Researcher: The target is Elongin-B, with this sequence: MDVFLMIRRHKTTIFTDAKESSTVFELKRIVEGILKRPPEEQRLYKDDQLLDDGKTLGECGFTSQTARPQAPATVGLAFRAALAVLELTL

The starting design is a 94-residue minibinder: GEESIILEANGVKYRLRMRYEVPNVVLRGLRAELVPDDKDPDKLVWKVTGLIKNKAKDVIVRIYAVLETGEQETIIVPLKAKQTLTIILYLDAN

Predicted structure:
Amino acid sequence: MDVFLMIRRHKTTIFTDAKESSTVFELKRIVEGILKRPPEEQRLYKDDQLLDDGKTLGECGFTSQTARPQAPATVGLAFRAALAVLELTL
Amino acid sequence: GEESIILEANGVKYRLRMRYEVPNVVLRGLRAELVPDDKDPDKLVWKVTGLIKNKAKDVIVRIYAVLETGEQETIIVPLKAKQTLTIILYLDAN
Repeated sequence: MDVFLMIRRHKTTIFTDAKESSTVFELKRIVEGILKRPPEEQRLYKDDQLLDDGKTLGECGFTSQTARPQAPATVGLAFRAALAVLELTL
Repeated sequence: GEESIILEANGVKYRLRMRYEVPNVVLRGLRAELVPDDKDPDKLVWKVTGLIKNKAKDVIVRIYAVLETGEQETIIVPLKAKQTLTIILYLDAN
């Protein structure tokens, strides 16, 4: 079953479709192909809730009946904050 | 291609221009309505909708939306051959 999404960050909106059974991580790979930022730099949200990489879009509440082509569901996108540089500390 | 629509609230008019440079793609039926913001019901935002149709092979369409006030938005729409999709854009009204 397909879900239709608007992935929104600031002044950018990406329209895409995905399987309800696909994972949040797989959606981050789609974003990577378009915006050239790897999944580990991405945060995806439904409303204000951060989405876990291992969950399916269906488990996050995106269904083919609520995320339709004429009324896509919104996924929030933010990129990793500068303070996450601790993973890059020398 | 280019399409435009006039946004008018409280007697003030602003032109929204939507430009895209791929061939064989048509944007039609632009409509705008002023709706309450989901997170702040005291704020109004423009909800702009339209239909985008790809007449040819798979393409990724980048639409640059520029409001006369200088506000800009980029809309990215991967479209399969012969696909029509609804696009939605939200713009600040203030």

Where do the two meet?

Modeller: The binder's seventh strand pairs, backbone to backbone, with the target's stretch from Lys11 to Phe15. Its eighth strand rests against the target's Met6, Arg8, Phe15 and Pro72. Every structure here is a model, and every verdict on binding is a prediction drawn from such models, not a measurement. Each mutant is compared with the reference, the best design so far.

Researcher: What does lysine in place of the binder's Glu73 do?

Modeller: It is expected to reduce affinity sharply. Glu73, on the seventh strand, lies against the target's Lys11 and hydrogen-bonds to Thr13. The mutant has no reliable pose, but repulsion between neighbouring lysines is a plausible cause.

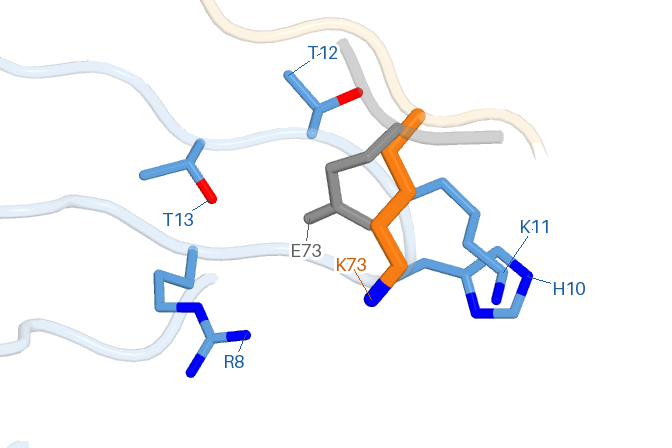
Lysine in place of Glu73, overlaid on the reference pose near target Lys11 and Thr13, with the old side chain gray, the new one orange and the target blue. Each close-up shows one of several predicted models, with close polar atoms joined by dashes; the description keeps to bonds found in a majority of the models.

Researcher: And methionine in place of Ile76?

Modeller: That mutant ranks worse. Ile76 makes backbone hydrogen bonds with the target's Thr13 and Phe15, while its side chain touches Ile14 and Ile34. With methionine, the placement of the binder becomes uncertain. Isoleucine branches at its beta carbon, which suits strands, so a flexible, unbranched replacement may hold this segment less well.

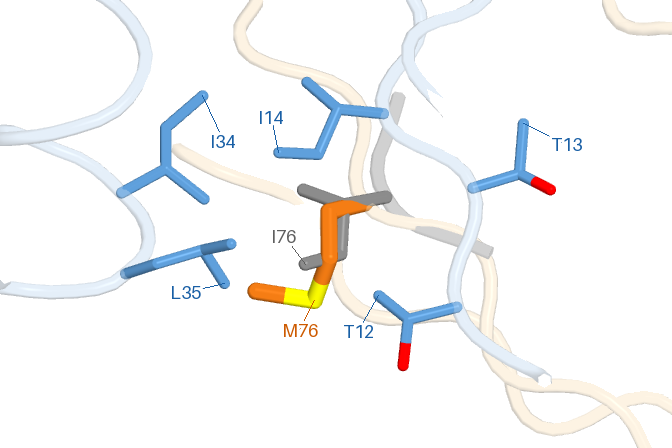
Methionine in place of Ile76, near target Ile14 and Ile34.

Researcher: How about glutamine in place of Leu85, on the eighth strand?

Modeller: It is expected to enhance affinity, and this mutant becomes the reference. Leucine has no consistent contact with the target, and glutamine only grazes its Phe15. The salt bridge from the binder's Glu71 to the target's Lys11 is lost, so the contacts don't account for the gain.

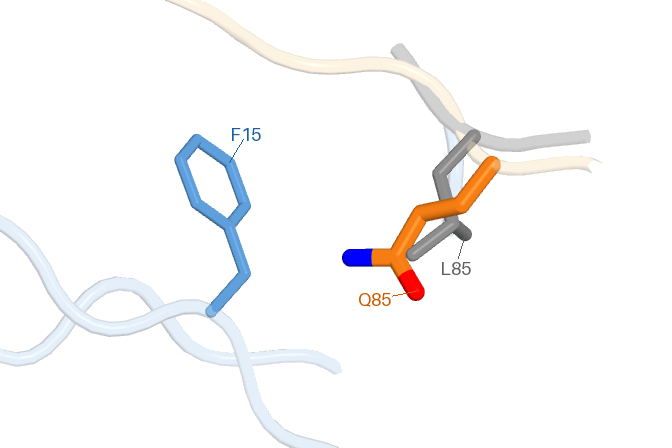
Glutamine in place of Leu85, near target Phe15.

Researcher: Suppose we put serine in place of Glu21 and valine in place of Pro78.

Modeller: The pair ranks far better, and both are carried into the new reference. Loop position 21 makes no steady contact either way. Pro78 only brushes the target's Phe15 and Ile34, whereas valine forms a backbone hydrogen bond with Phe15 and packs against Thr16. Salt bridges also appear from the binder's Glu71 and Glu73 to the target's Lys11, and from its Lys80 to the target's Asp17. Proline lacks a backbone amide hydrogen, so valine probably lets the strand pairing extend, though neither substitution is tested alone.

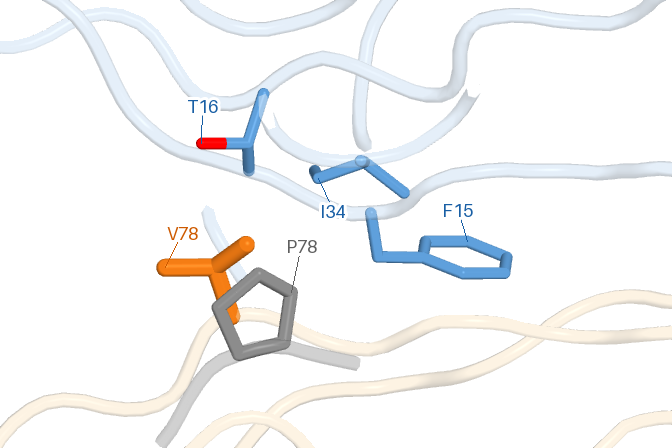
Valine in place of Pro78, near target Phe15, Thr16 and Ile34.

Researcher: What about lysine in place of Ile76, with tyrosine in place of Asp92?

Modeller: A large reduction in affinity is expected. Ile76 sits against the target's Ile14 and Ile34, and Asp92 just reaches its Lys11, but the mutant finds no dependable pose. Putting a charge into that hydrophobic patch is a likely problem, although the tyrosine may contribute.

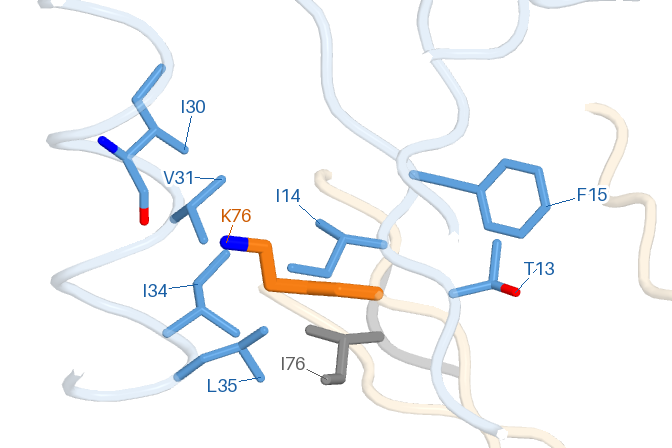
Lysine in place of Ile76, overlaid on the reference pose near target Ile14, Ile34 and Leu35.

Researcher: How does aspartate in place of Gln83 fare?

Modeller: It ranks worse. A faint touch on the target's Phe4 disappears, as does a link further along the eighth strand. In the current reference, the binder's Gln85 packs against the target's Pro69 and hydrogen-bonds to its backbone, and the binder's Thr86 makes a backbone bond there too. The mutant loses all of that, which suggests that aspartate unsettles the strand.

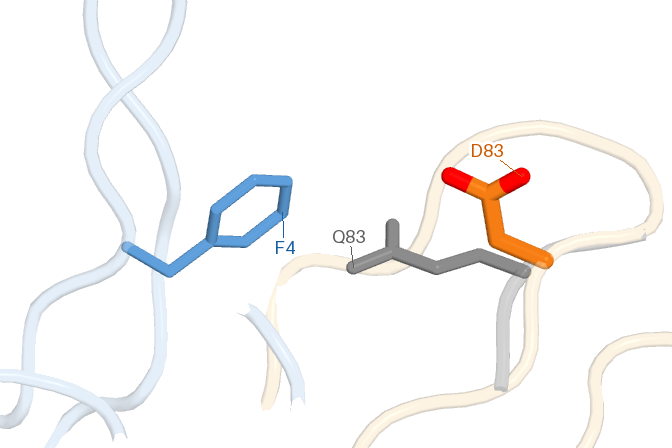
Aspartate in place of Gln83, near target Phe4.

Researcher: Take proline in place of Val78, together with isoleucine in place of Gln85.

Modeller: This mutant ranks far worse. Proline gives up the backbone bond to the target's Phe15 and the packing on Thr16. Isoleucine lies against Phe15 instead of engaging Pro69. The binder's Thr86 also loses its bond to Pro69, and its Glu73 loses the salt bridge to Lys11. The result fits a need for extended strand pairing, but either substitution could be responsible.

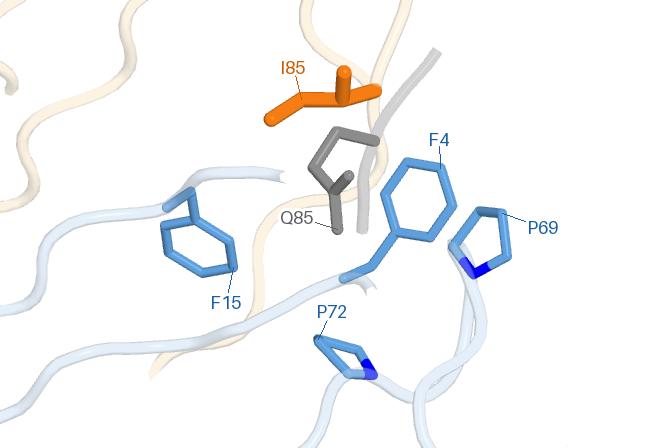
Isoleucine in place of Gln85, near target Phe15 and Pro69.

Researcher: And leucine in place of Val77?

Modeller: Affinity is expected to fall. Both side chains rest on the target's Phe15, but the salt bridge between the binder's Glu73 and the target's Lys11 goes. Leucine is larger and lacks beta branching, so it may shift the paired strand.

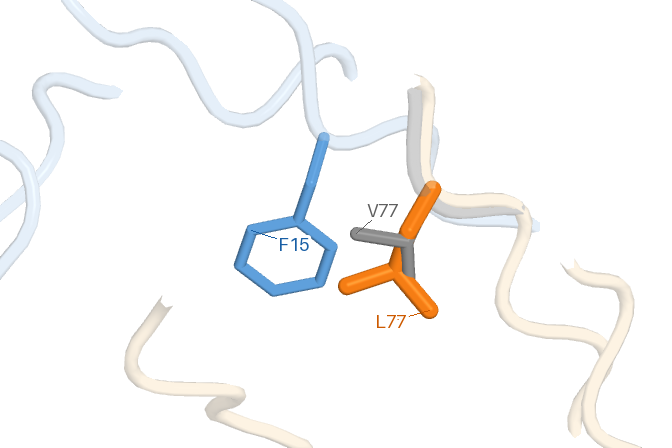
Leucine in place of Val77, near target Phe15.

Researcher: What happens with glutamate in place of Pro23?

Modeller: The ranking stays about the same. Neither residue at this loop position engages the target consistently, which probably explains why the added charge is tolerated.

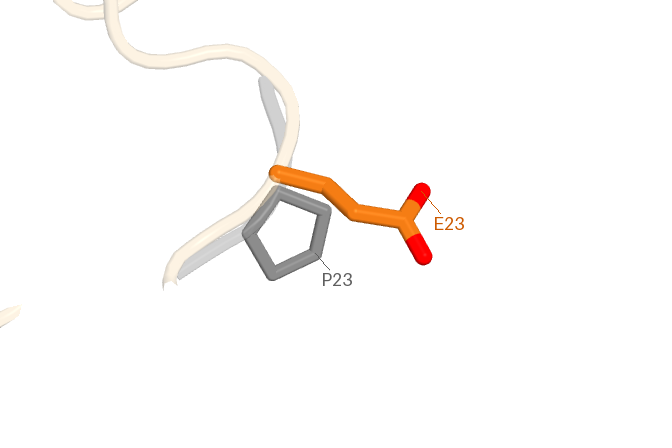
Glutamate in place of Pro23, with no target residue close enough to draw.

Researcher: How does tyrosine in place of Ile87 compare?

Modeller: It is expected to reduce affinity greatly. Tyrosine still contacts the target's Phe15, as isoleucine does. However, the binder's Gln85 no longer packs on the target's Pro69, its Thr86 loses the backbone bond there, and its Glu73 loses the bridge to Lys11. The bulky ring may be pushing the eighth strand out of position.

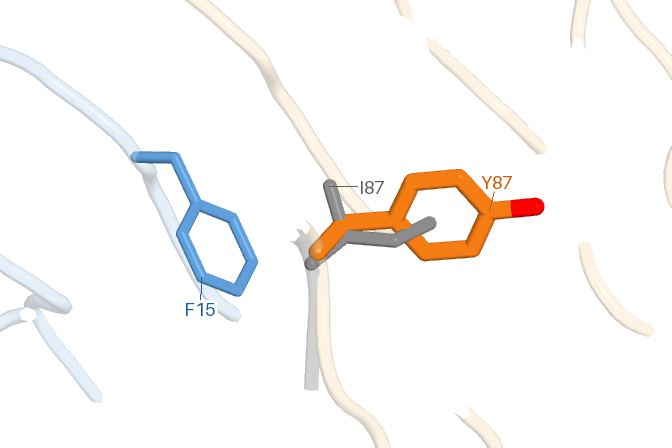
Tyrosine in place of Ile87, near target Phe15.

Researcher: What of lysine in place of Pro41?

Modeller: Expected affinity is essentially unchanged. This loop position has no lasting contact with the target before or after, so the interface has little reason to respond.

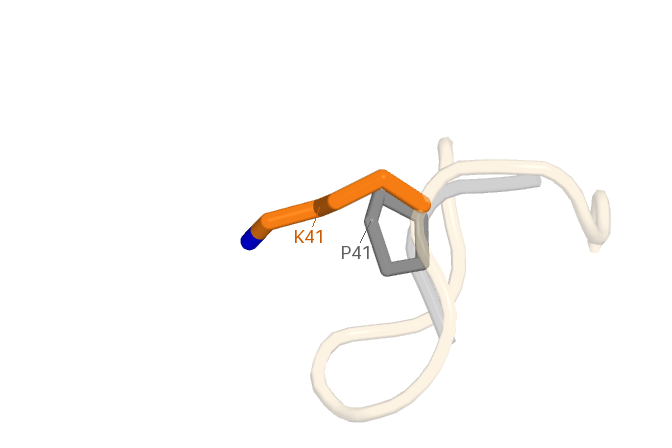
Lysine in place of Pro41, with no target residue close enough to draw.

Researcher: And phenylalanine in place of Thr86?

Modeller: It ranks level with the reference. The ring keeps threonine's packing on the target's Gln70, but the backbone bond to Pro69 goes. So do the binder's Gln85 packing on Pro69 and its Glu73 bridge to Lys11. Similar losses accompany poorer mutants, so they probably aren't the whole explanation in those cases.

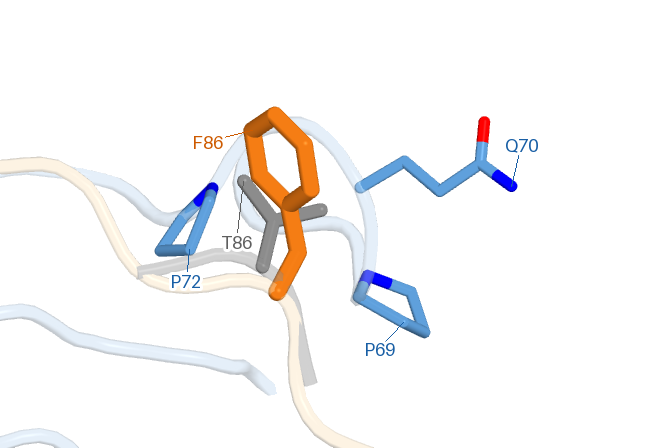
Phenylalanine in place of Thr86, near target Pro69 and Gln70.

Researcher: Does glutamate in place of Asp92 change anything?

Modeller: It hardly moves the ranking. Aspartate, on the eighth strand, only skims the target's Lys11, and glutamate makes no stable contact. The charge is preserved, and there seems to be little to lose.

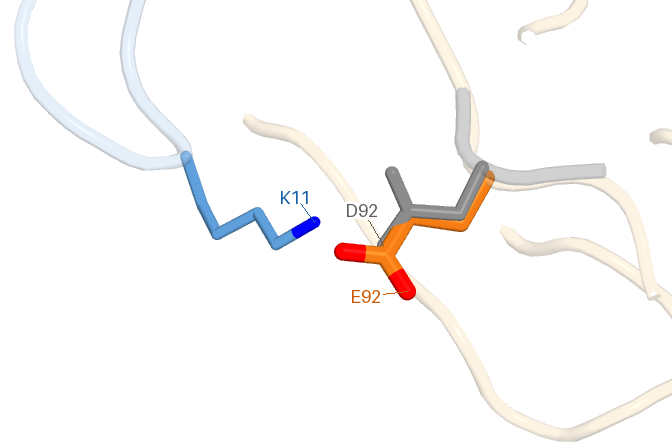
Glutamate in place of Asp92, near target Lys11.

Researcher: Consider aspartate in place of Glu71, with phenylalanine in place of Gln85.

Modeller: Together they rank about the same as the reference. The shorter aspartate drops the salt bridge to the target's Lys11. Phenylalanine trades the Pro69 contacts for packing on the target's Phe4, Phe15, Thr16 and Pro72. The binder's Lys80 and Gln83 gain contacts with the target's Asp17, while its Arg62 loses a hydrogen bond to the backbone of Ile34. Gains and losses may cancel, but the substitutions can't be judged separately.

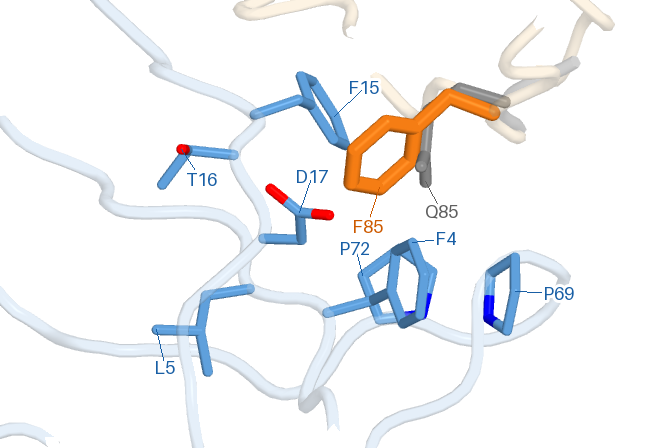
Phenylalanine in place of Gln85, near target Phe4, Phe15, Thr16 and Pro72.

Researcher: What about glutamate in place of Gln85?

Modeller: A steep drop in affinity is expected. Glutamine's amide can donate a hydrogen bond to the backbone of the target's Pro69, which charged glutamate's side chain cannot. Glutamate only brushes Phe4, Phe15, Thr16 and Pro69, and the binder's Thr86 backbone bond and Glu73 salt bridge vanish. Since the mutant with phenylalanine here holds its rank without that amide, the likelier trouble is a charge in largely nonpolar surroundings.

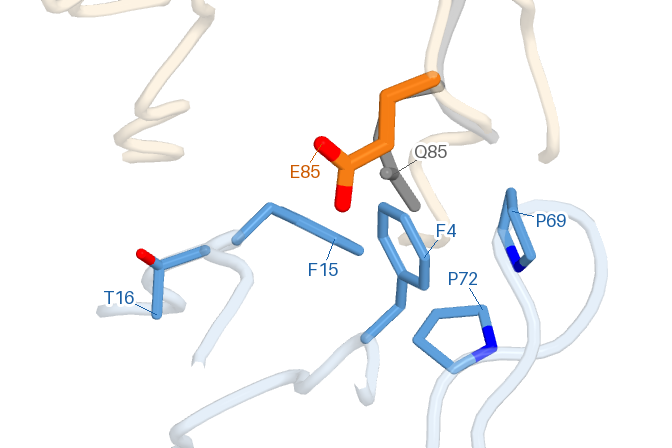
Glutamate in place of Gln85, near target Phe4, Phe15 and Pro69.

Researcher: How does phenylalanine in place of Tyr90 do?

Modeller: It ranks neither better nor worse. Both rings lie against the target's Arg8, so the hydroxyl appears dispensable.

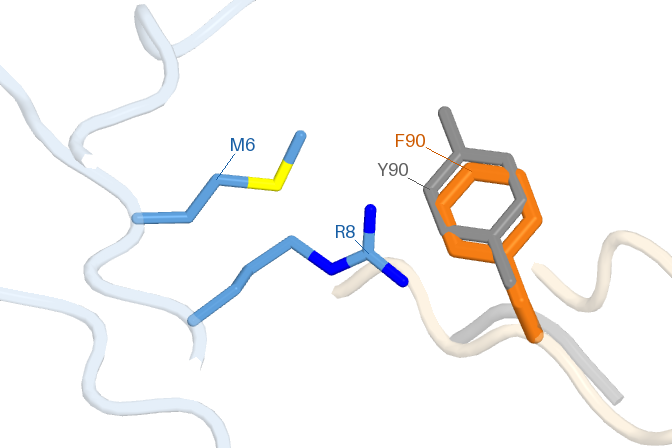
Phenylalanine in place of Tyr90, near target Met6 and Arg8.

Researcher: And phenylalanine in place of Arg62, on the sixth strand?

Modeller: No real change in affinity is expected. Arginine hydrogen-bonds to the backbone of the target's Ile34, while phenylalanine makes no regular contact. That bond apparently adds little.

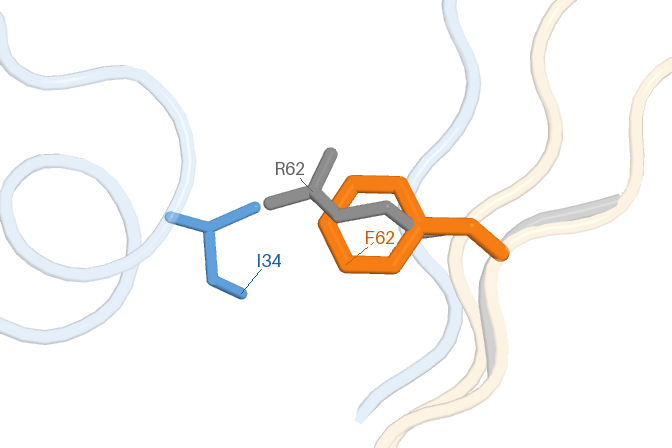
Phenylalanine in place of Arg62, near target Ile34.

Researcher: Suppose we combine leucine in place of Glu73 with glutamate in place of Ile88.

Modeller: The combination ranks much like the reference. Leucine still packs on the target's Lys11, without the salt bridge. Glutamate keeps isoleucine's contact with the target's Met6 but loses Pro72. Position 73 therefore seems able to do without a negative charge, at least in this pairing, even though lysine there fares badly.

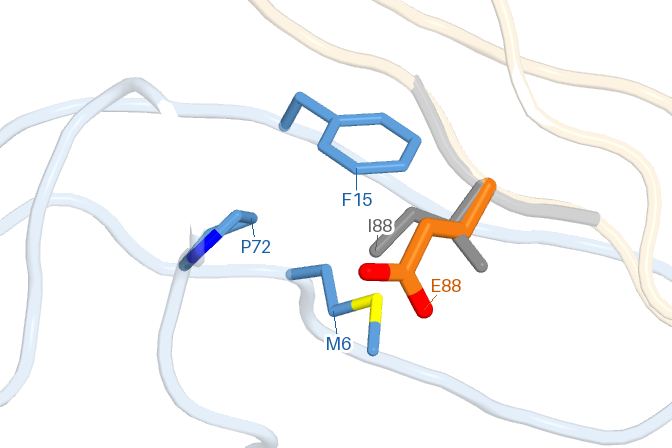
Glutamate in place of Ile88, near target Met6 and Pro72.

Researcher: What about methionine in place of Ile75, plus tryptophan in place of Tyr90?

Modeller: Expected affinity holds roughly steady. Methionine preserves the packing on the target's Phe15, and tryptophan reaches its Met6 as well as Arg8. The binder's Arg62 loses its bond to the target's Ile34. Both positions seem to accept a chemically similar side chain.

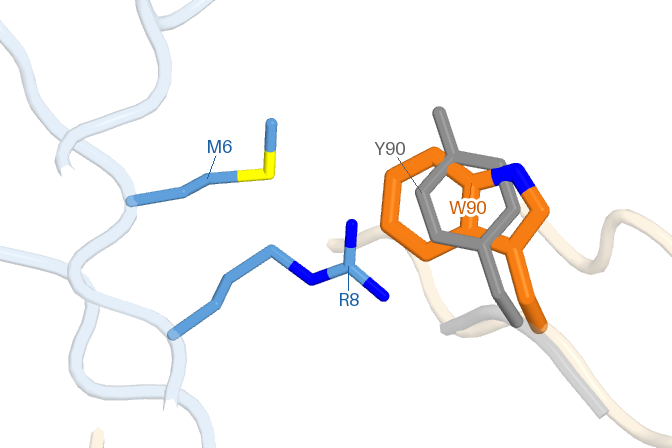
Tryptophan in place of Tyr90, near target Met6 and Arg8.

Researcher: Which design comes out best overall?

Modeller: The one with serine in place of Glu21, valine in place of Pro78 and glutamine in place of Leu85. It ranks far better than the start, and its interface is predicted with confidence: GEESIILEANGVKYRLRMRYSVPNVVLRGLRAELVPDDKDPDKLVWKVTGLIKNKAKDVIVRIYAVLETGEQETIIVVLKAKQTQTIILYLDAN

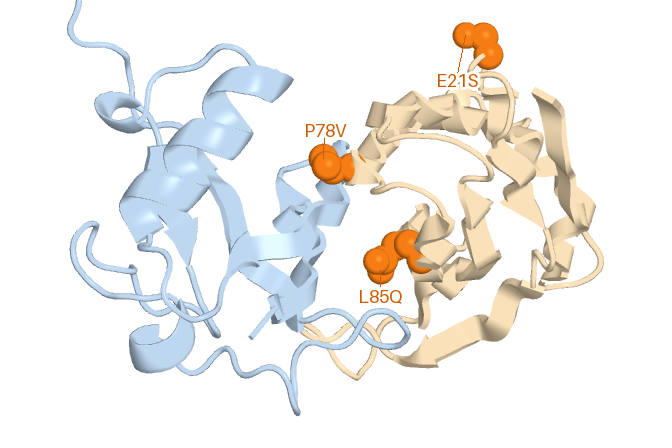
The whole final complex, with the target pale blue, the binder pale orange and the side chains that differ from the start as orange spheres.

Researcher: So what does this target want from a binder?

Modeller: The predictions favor a strand that pairs with the target from Lys11 to Phe15, through binder positions 74, 76 and 78. They prefer isoleucine at 76, against the target's Ile14 and Ile34, and designs with valine rather than proline at 78. Around the target's Phe15, they favor compact, beta-branched side chains at 77 and 87, with more latitude at 75.

Binder position 85 suits glutamine, which can reach the target's Pro69, and possibly phenylalanine. Aromatic rings at 90 all sit well against the target's Arg8. Acidic residues at 71 and 73 complement the target's Lys11, though neither salt bridge looks indispensable.

The models argue against lysine at 73, methionine or lysine at 76, leucine at 77, aspartate at 83, glutamate at 85 and tyrosine at 87.